The starting design is an antibody Fv set against a HicA-family addiction module toxin from Actinomycetes, possibly one domain of the full protein.

Target sequence: MKPMSYRDLARRLRRAGCSIIRSSGRHEVWECPCGKHHAPVPNHGRGSVVAAGTVRSIITQLSCLPPGVVQ

Starting design: VH: EVQLQQSGAELVKPGASVKLSCTASGFDLEYTHIHWVKQRPEKGLEWIGRIFPNLGYIKYDPKFQDKATITADTSSNTAYLQLSSLTSEDTAVYYCAGEYDGYFPYWGQGTTLTVSS VL: DIQMTQSPASLSASVGETVTITCRASGNIYNSLAWYQQKQGKSPQLLVYNANNLADGVPSRFSGSGSGTQYSLKINSLQPEDFGSYYCQHYYFGRVTFGGGTKLEIK

Modelled complex:
């Protein structure tokens, strides 16, 4: 898993059917396409880097996503 | 231009089934949650369910679980709503809608279904 | 499940008046609320998303506000084209709930 910009992560999550269901300041909650799983995603600006460990954690929590959909 | 074009009005008898269609243009339906909404006169808007066509995830309001079947055909960029065992309670306008982050910026024009003896 | 109670069910007003429509949720919905306008014989049209963000092309006389369980749509200086029905909508865990609607009629 590689680090990526928030913009790239968000684009990949949306293409996988994920949606922002709650947003407050720099804290977003995303939901998987099945509607059953959520993950917090930091948003420090479109170009901000999301560390590889954080990307991995987000994908793990959005557990209905097939392998490689975000990668 | 983004559009959702729905199939034409239907007049059907009780007990029959009907399949309504919703065709997207200007965007790829495969990567969009498509929702179906029922509107009876004086009853407002009722959510039926949704599909994410790429992964095949479907969710229904429990009220419609045994009434409605939502499908999609990504090759024709079309979503479908099938309604079974029709009764007069199914007489309504049915909308399809495209989702973004839980809200609906895009709506079809609606299909009127009349269930009458 | 979250239930949405929209009030009033109907409202009569004159051009130039300011009106407010409300939605109450049965639990905290964290600003996950949209407002729609539906003119007679037409499909709904998005006005407001995330409680207070105006959709593209919507006149600034429309505004959304609220937090927690109570949300409002305000229409300043009503215009003839504003008469119709209004609905709030919430999304939660893959489910969608609409308010019961408000019919806004010319007095």
């Amino acid at each position: 898993m590689k680090p990526m910009s928030y913009r790239d992560l968000a684009r990949r999550l949306r293409r996988a059917g994920c949606s922002i269901i709650r947003s407050s300041g720099r804290h977003e909650v995303w939901e998987c396409p099945c509607g059953k799983h959520h993950a917090p995603v930091p948003n420090h600006g479109r170009g901000s880097v999301v560390a590889a460990g954080t990307v991995r954690s987000i994908i793990t929590q959005l557990s209905c996503l097939p392998p490689g959909v975000v990668q | 231009e983004v559009q959702l074009q729905q199939s034409g009005a239907e007049l059907v008898k009780p007990g029959a089934s009907v399949k309504l269609s919703c065709t997207a243009s200007g965007f790829d339906l495969e990567y969009t949650h498509i929702h179906w909404v029922k509107q009876r006169p004086e009853k407002g808007l009722e959510w039926i369910g949704r599909i994410f066509p790429n992964l095949g995830y479907i969710k229904y309001d429990p009220k419609f679980q045994d009434k409605a079947t939502i499908t999609a055909d990504t090759s024709s960029n079309t979503a479908y709503l099938q309604l079974s065992s029709l009764t007069s309670e199914d007489t309504a306008v049915y909308y399809c809608a495209g989702e973004y982050d839980g809200y609906f910026p895009y709506w079809g024009q609606g299909t009127t279904l009349t269930v009458s003896s | 499940d979250i239930q949405m109670t929209q009030s009033p069910a109907s409202l009569s007003a004159s051009v130039g008046e300011t009106v407010t429509i409300t939605c109450r949720a049965s639990g905290n919905i964290y600003n996950s609320l949209a407002w729609y306008q539906q003119k007679q014989g037409k499909s709904p049209q998005l006005l407001v998303y995330n409680a207070n963000n105006l959709a593209d092309g919507v006149p600034s006389r429309f505004s959304g506000s609220g937090s927690g369980t109570q949300y409002s749509l305000k229409i300043n200086s009503l215009q003839p084209e504003d008469f119709g029905s209004y609905y709030c909508q919430h999304y939660y865990f893959g489910r969608v709930t609409f308010g019961g609607g408000t019919k806004l009629e010319i007095k």

Numbering runs sequentially along each chain. Every structure here is a prediction, and every effect on binding is computed from such structures rather than measured.

Heavy-chain CDR-H1 and CDR-H2 cover the end of a target helix (R15, A16) and target loop residues G17, P33, C34, C64 and P66. CDR-H3 meets target R14 and the strand at S19 and I20, while the light chain lies over target strand residues I21, R22, E31 and H38. Each candidate is compared with the parent sequence, meaning the best design so far.

The first candidate combines heavy-chain Y31D, R50M and Y57H. Y31 rests on target R15, R50 hydrogen-bonds to the target P33 backbone, and Y57 covers target P33, C34 and C64, bonding to the C64 backbone. Predicted binding is far weaker, and no reliable pose emerges. Lost backbone bonds may contribute, but the mutations cannot be separated.

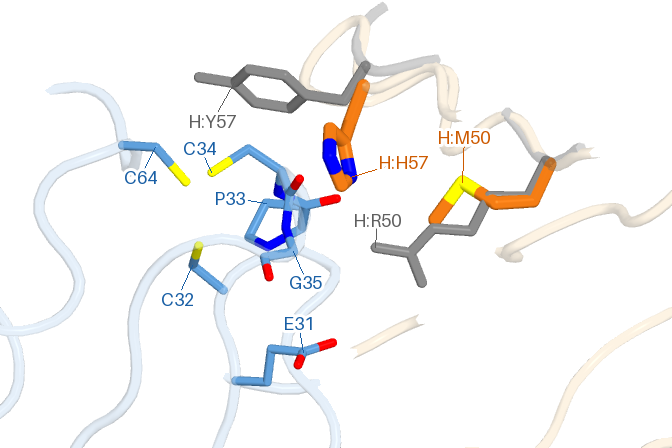
Heavy-chain Y57H and R50M near target P33, C34 and C64, overlaid on the parent's pose, with old side chains gray, new ones orange and target residues blue. Throughout, dashed lines are the polar contacts of just the one model drawn; only those that persist from model to model count as bonds in the text.

Light-chain F93G removes a CDR-L3 ring that lies against target H38, at a residue whose backbone bonds to target E31. Predicted affinity falls sharply, leaving the placement uncertain. In this setting, the ring may help hold the loop in position.

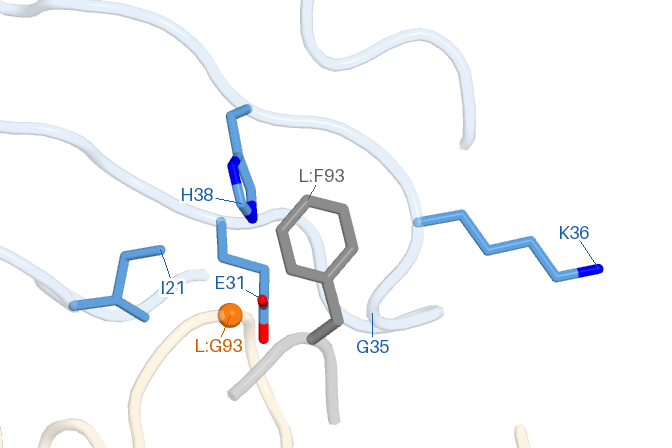
Light-chain F93G near target I21, E31 and H38, overlaid on the parent's pose.

Heavy-chain Y100W enlarges a CDR-H3 residue that both stacks against and hydrogen-bonds to target R14. Predicted binding is essentially unchanged, so the parent stays. Tryptophan keeps the packing without the bond, suggesting that an aromatic face against the arginine matters more than the hydroxyl.

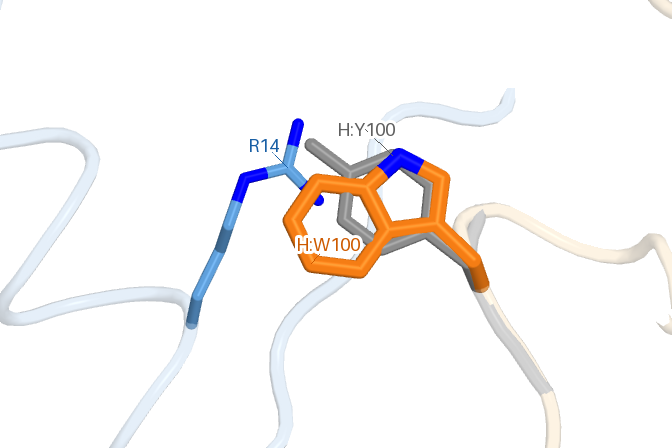
Heavy-chain Y100W beside target R14.

In CDR-H2, heavy-chain F52W replaces the ring seated on target A16, G17 and P33. The candidate is predicted to bind much more weakly. Tryptophan keeps those contacts and also reaches target R15, so lost contact is no explanation; the larger ring may fit poorly so near the target's backbone.

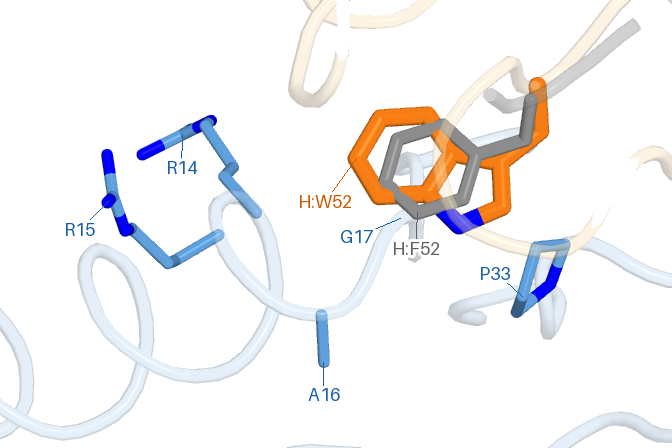
Heavy-chain F52W among target R15, A16, G17 and P33.

Heavy-chain Y31F and D101A come together with light-chain F93S. Y31 touches target R15 and F93 meets target E31 and H38, while D101 forms a salt bridge with target R14, packs against target I20 and bonds to its backbone. Predicted affinity falls steeply, with no dependable pose. Losing the carboxylate is a plausible cause, though it is not tested alone.

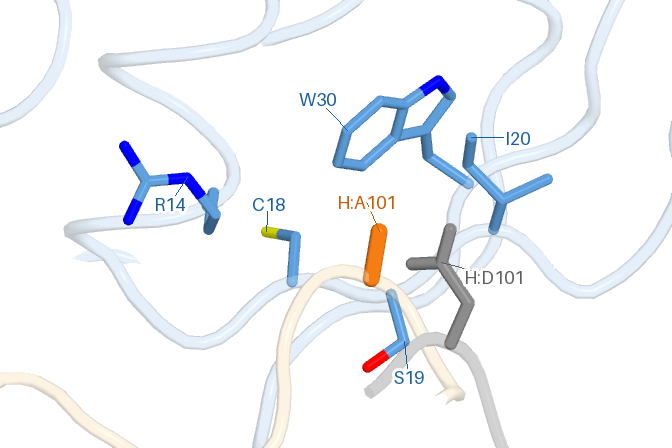
Heavy-chain D101A near target R14, S19 and I20.

Another candidate joins heavy-chain R50Y and D101I with light-chain Y30Q, changing the partners of target P33, of R14 and I20, and of R22, respectively. Predicted binding is much weaker, and the model cannot settle on a complex. Isoleucine cannot form a salt bridge, but any of the mutations could be responsible.

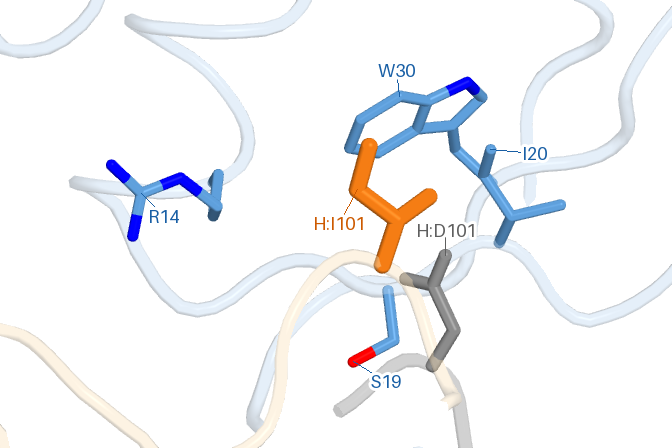
Heavy-chain D101I near target R14, S19 and I20.

Heavy-chain H33M replaces a CDR-H1 histidine that bonds to the target G17 backbone and leans on target P33. A large fall in predicted affinity follows, and the pose becomes unreliable. Methionine supplies bulk but no comparable hydrogen bond, which this stretch of backbone probably needs.

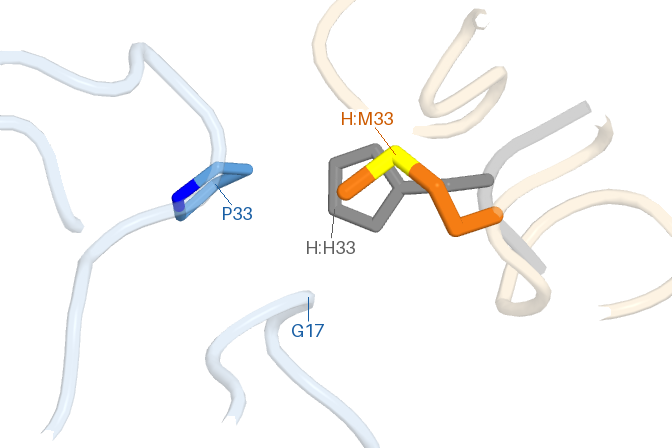
Heavy-chain H33M beside target G17 and P33.

Heavy-chain R50L changes only the arginine that bonds to the target P33 backbone. Predicted binding is far weaker, with no trustworthy pose. As with methionine and tyrosine here, the long, charged hydrogen-bond donor is gone, and the isolated mutation suggests that this loss is costly by itself.

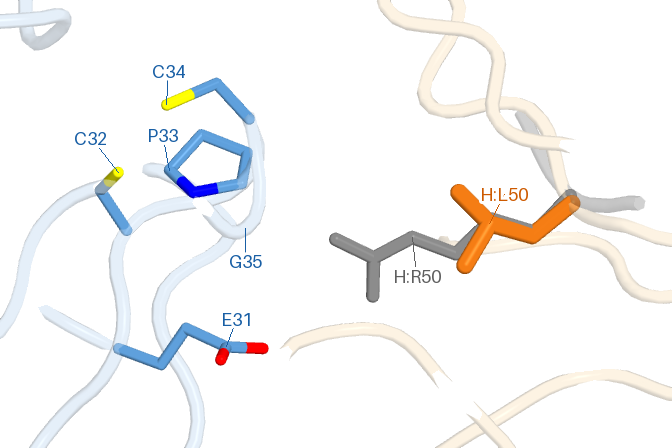
Heavy-chain R50L beside the target segment from E31 to G35.

In CDR-L1, light-chain Y30R swaps the tyrosine lying against target R22 for an arginine. Predicted affinity holds about level, and the parent is retained. The new side chain still packs there despite bringing like charges together, perhaps because solvent screens them.

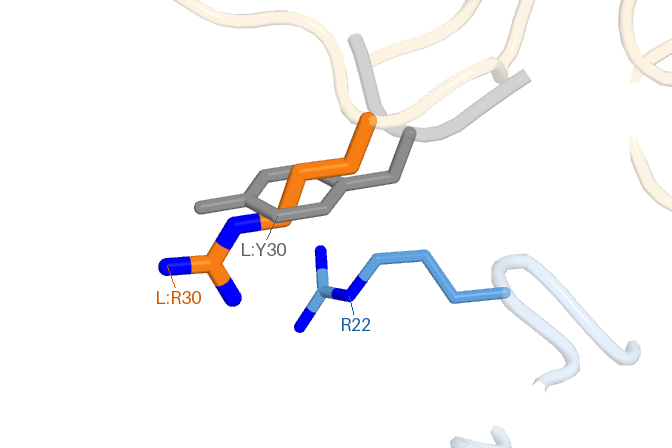
Light-chain Y30R beside target R22.

Heavy-chain L29V and Y57F are combined with light-chain F93G. L29 has no consistent target contact, Y57 sits on target P33, C34 and C64, and F93 meets target E31 and H38. Predicted affinity falls a long way, and no clear pose is found. F93G alone already does this, so little is learned about the heavy-chain mutations.

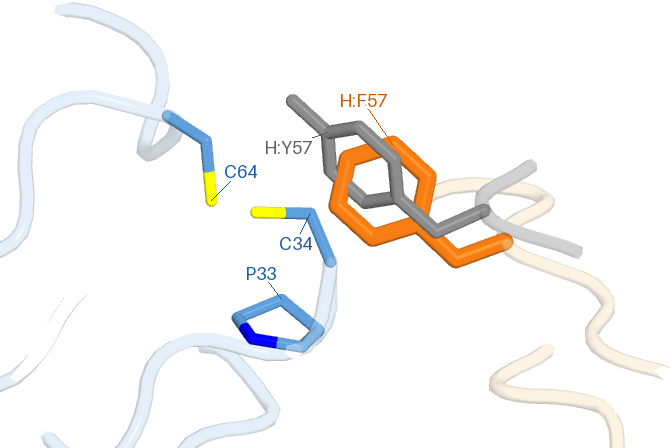
Heavy-chain Y57F near target P33, C34 and C64.

Heavy-chain E99Q neutralizes a CDR-H3 glutamate that hydrogen-bonds to target S19. Predicted binding is stronger, and this becomes the parent sequence. Glutamine keeps the bond, and light-chain S32 gains one to the target I21 backbone. An amide probably satisfies the serine without the cost of burying a charge.

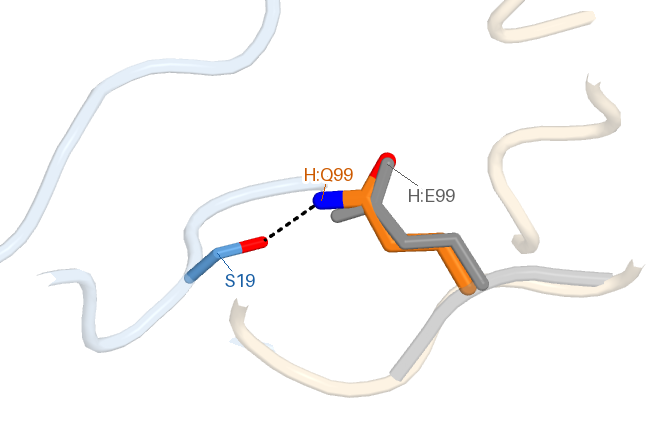
Heavy-chain E99Q beside target S19.

Light-chain F93G, which takes away the ring next to target H38, is now applied to this parent. Predicted binding is much weaker. Glycine only grazes target I21 and E31, light-chain Y91 leaves target I21, and heavy-chain R50 and Y57 lose their bonds to the target backbone. Such distant losses suggest that the whole Fv shifts.

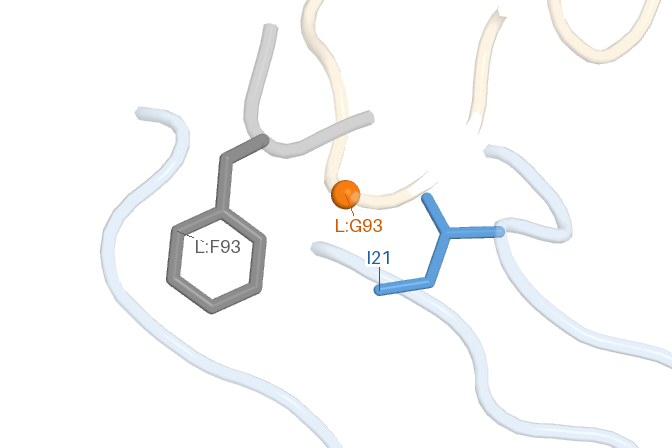
Light-chain F93G near target I21, with the parent overlaid on the new pose.

Heavy-chain N54R lengthens a CDR-H2 residue that has no regular contact with the target. Predicted affinity rises, and the mutation joins E99Q in the parent sequence. Arginine hydrogen-bonds to the target R15 backbone, probably because it can reach a free carbonyl at the helix end that asparagine cannot.

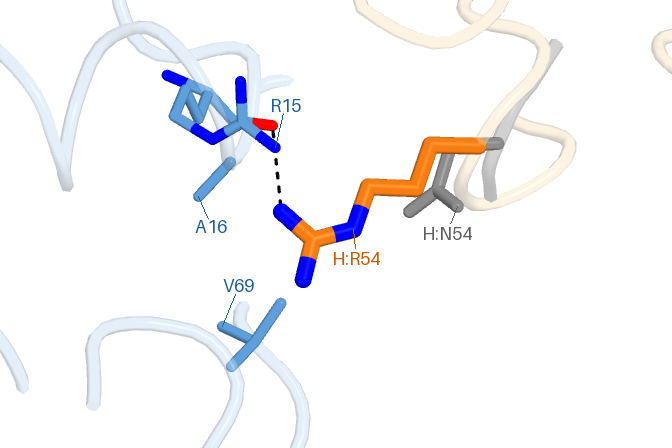
Heavy-chain N54R near target R15, A16 and V69.

Heavy-chain Y31A is tried with light-chain Y30Q and G94A. In this parent, Y31 packs against and bonds to target R15, Y30 rests on target R22, and G94 skims target E31 and G35. The result is far weaker predicted binding.

Heavy-chain A31 still touches target R15 but loses the bond, and heavy-chain R54 now sits close to that like charge. Light-chain Q30 bonds to target R22 and A94 presses on target G35, while light-chain Y91 loses target I21 and E31 and heavy-chain L55 leaves target P33. The added methyl may displace CDR-L3, though no mutation is isolated.

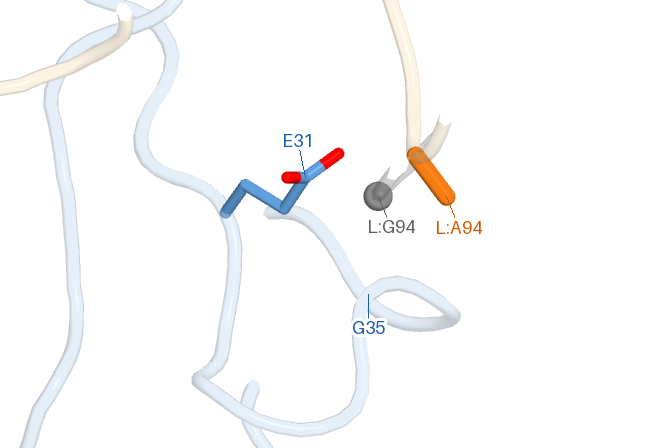
Light-chain G94A beside target E31 and G35.

Light-chain F93G is tested on the parent carrying E99Q and N54R, where the phenylalanine packs against target H38. Predicted affinity falls. Glycine makes a backbone-to-backbone bond with target I21, but light-chain Y91 loses that residue, and heavy-chain R50 and L55 lose target P33. The new bond appears to come at the expense of the wider fit.

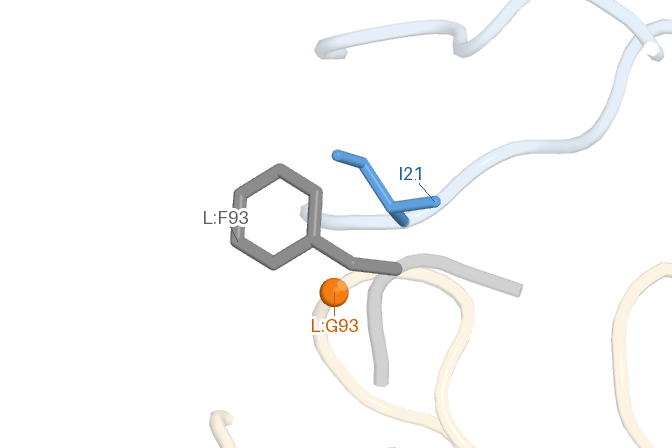
Light-chain F93G and target I21, with the parent overlaid on the new pose.

Heavy-chain H33Q, R54M and D101M together replace the residues bonded to the backbone of target G17, R15 and I20, respectively, with D101 also pairing with target R14. Predicted binding is far weaker, and no credible pose remains. Disturbing so many polar anchors is the likely cause, though their shares are unknown.

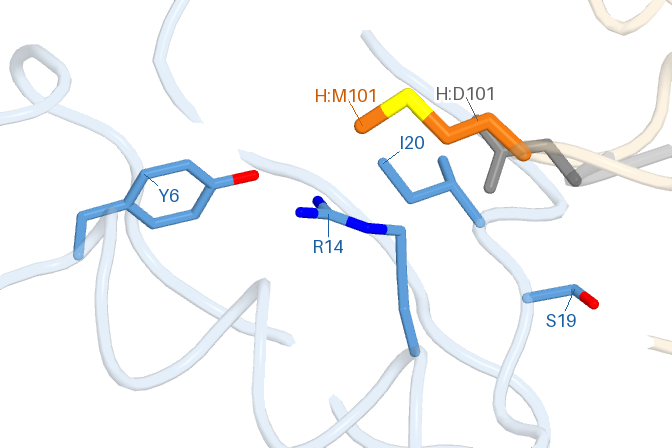
Heavy-chain D101M near target R14, S19 and I20.

Heavy-chain E30K is combined with light-chain Y91L and F93G. E30 makes no lasting contact, Y91 packs against target I21 and E31 and bonds to the latter, and F93 lies on target H38. Predicted affinity rises, and all three mutations are kept.

Heavy-chain K30 still has no steady partner, and heavy-chain L55 leaves target P33. Light-chain L91 only brushes target I21 and E31, but G93 bonds to target E31 through its backbone, and light-chain Y92 now packs against target I21 and H38. Shrinking both neighbors may let Y92 take over their packing, which would explain why F93G fares differently here. A contribution from E30K cannot be excluded.

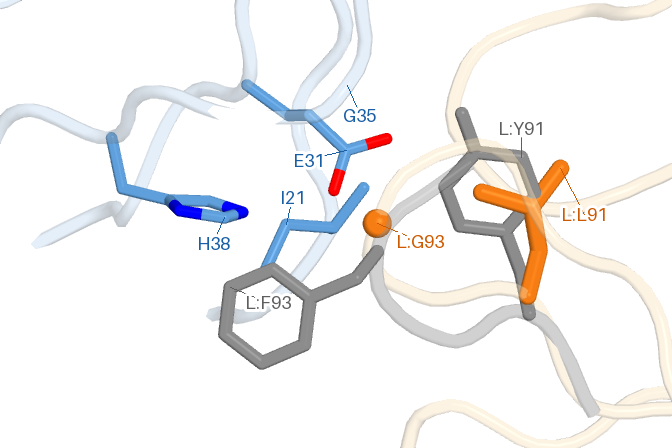
Light-chain F93G and Y91L near target I21, E31, G35 and H38.

This candidate is the best overall, with a confidently modelled interface and much stronger predicted binding than the starting design. It carries heavy-chain E30K, N54R and E99Q and light-chain Y91L and F93G.

Final design: VH: EVQLQQSGAELVKPGASVKLSCTASGFDLKYTHIHWVKQRPEKGLEWIGRIFPRLGYIKYDPKFQDKATITADTSSNTAYLQLSSLTSEDTAVYYCAGQYDGYFPYWGQGTTLTVSS VL: DIQMTQSPASLSASVGETVTITCRASGNIYNSLAWYQQKQGKSPQLLVYNANNLADGVPSRFSGSGSGTQYSLKINSLQPEDFGSYYCQHLYGGRVTFGGGTKLEIK

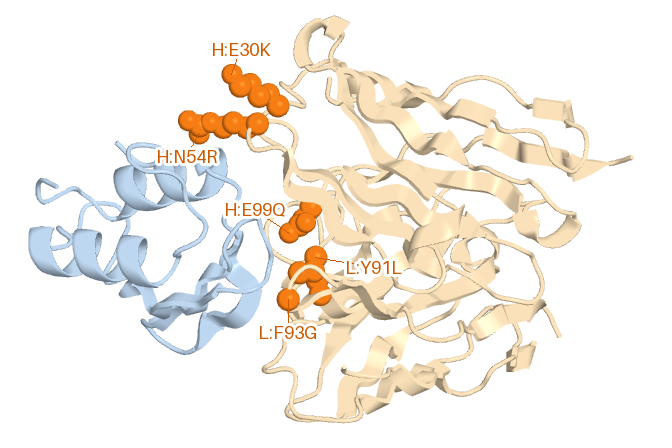
The whole final complex, with the target pale blue, the binder pale orange and side chains that differ from the start as orange spheres.

For this target, the predictions favor side chains that bond to its exposed backbone: heavy-chain H33 at target G17, R50 at P33, R54 at R15 and Y57 at C64. They favor a phenylalanine at heavy-chain 52 and a neutral amide at heavy-chain 99, facing target S19. Target R14 is served by an aromatic ring at heavy-chain 100, either tyrosine or tryptophan, and by heavy-chain D101, although that aspartate and heavy-chain Y57 are only ever changed alongside other residues.

On the light chain, the predictions favor an aromatic ring over target I21 and H38, supplied by Y92 in the best design, with G93 and G94 offering backbone bonds to target E31. Light-chain 30 accepts tyrosine or arginine. They disfavor nonpolar replacements for heavy-chain H33 and R50, tryptophan at heavy-chain 52, and removal of the light-chain F93 ring without accompanying changes that restore its packing.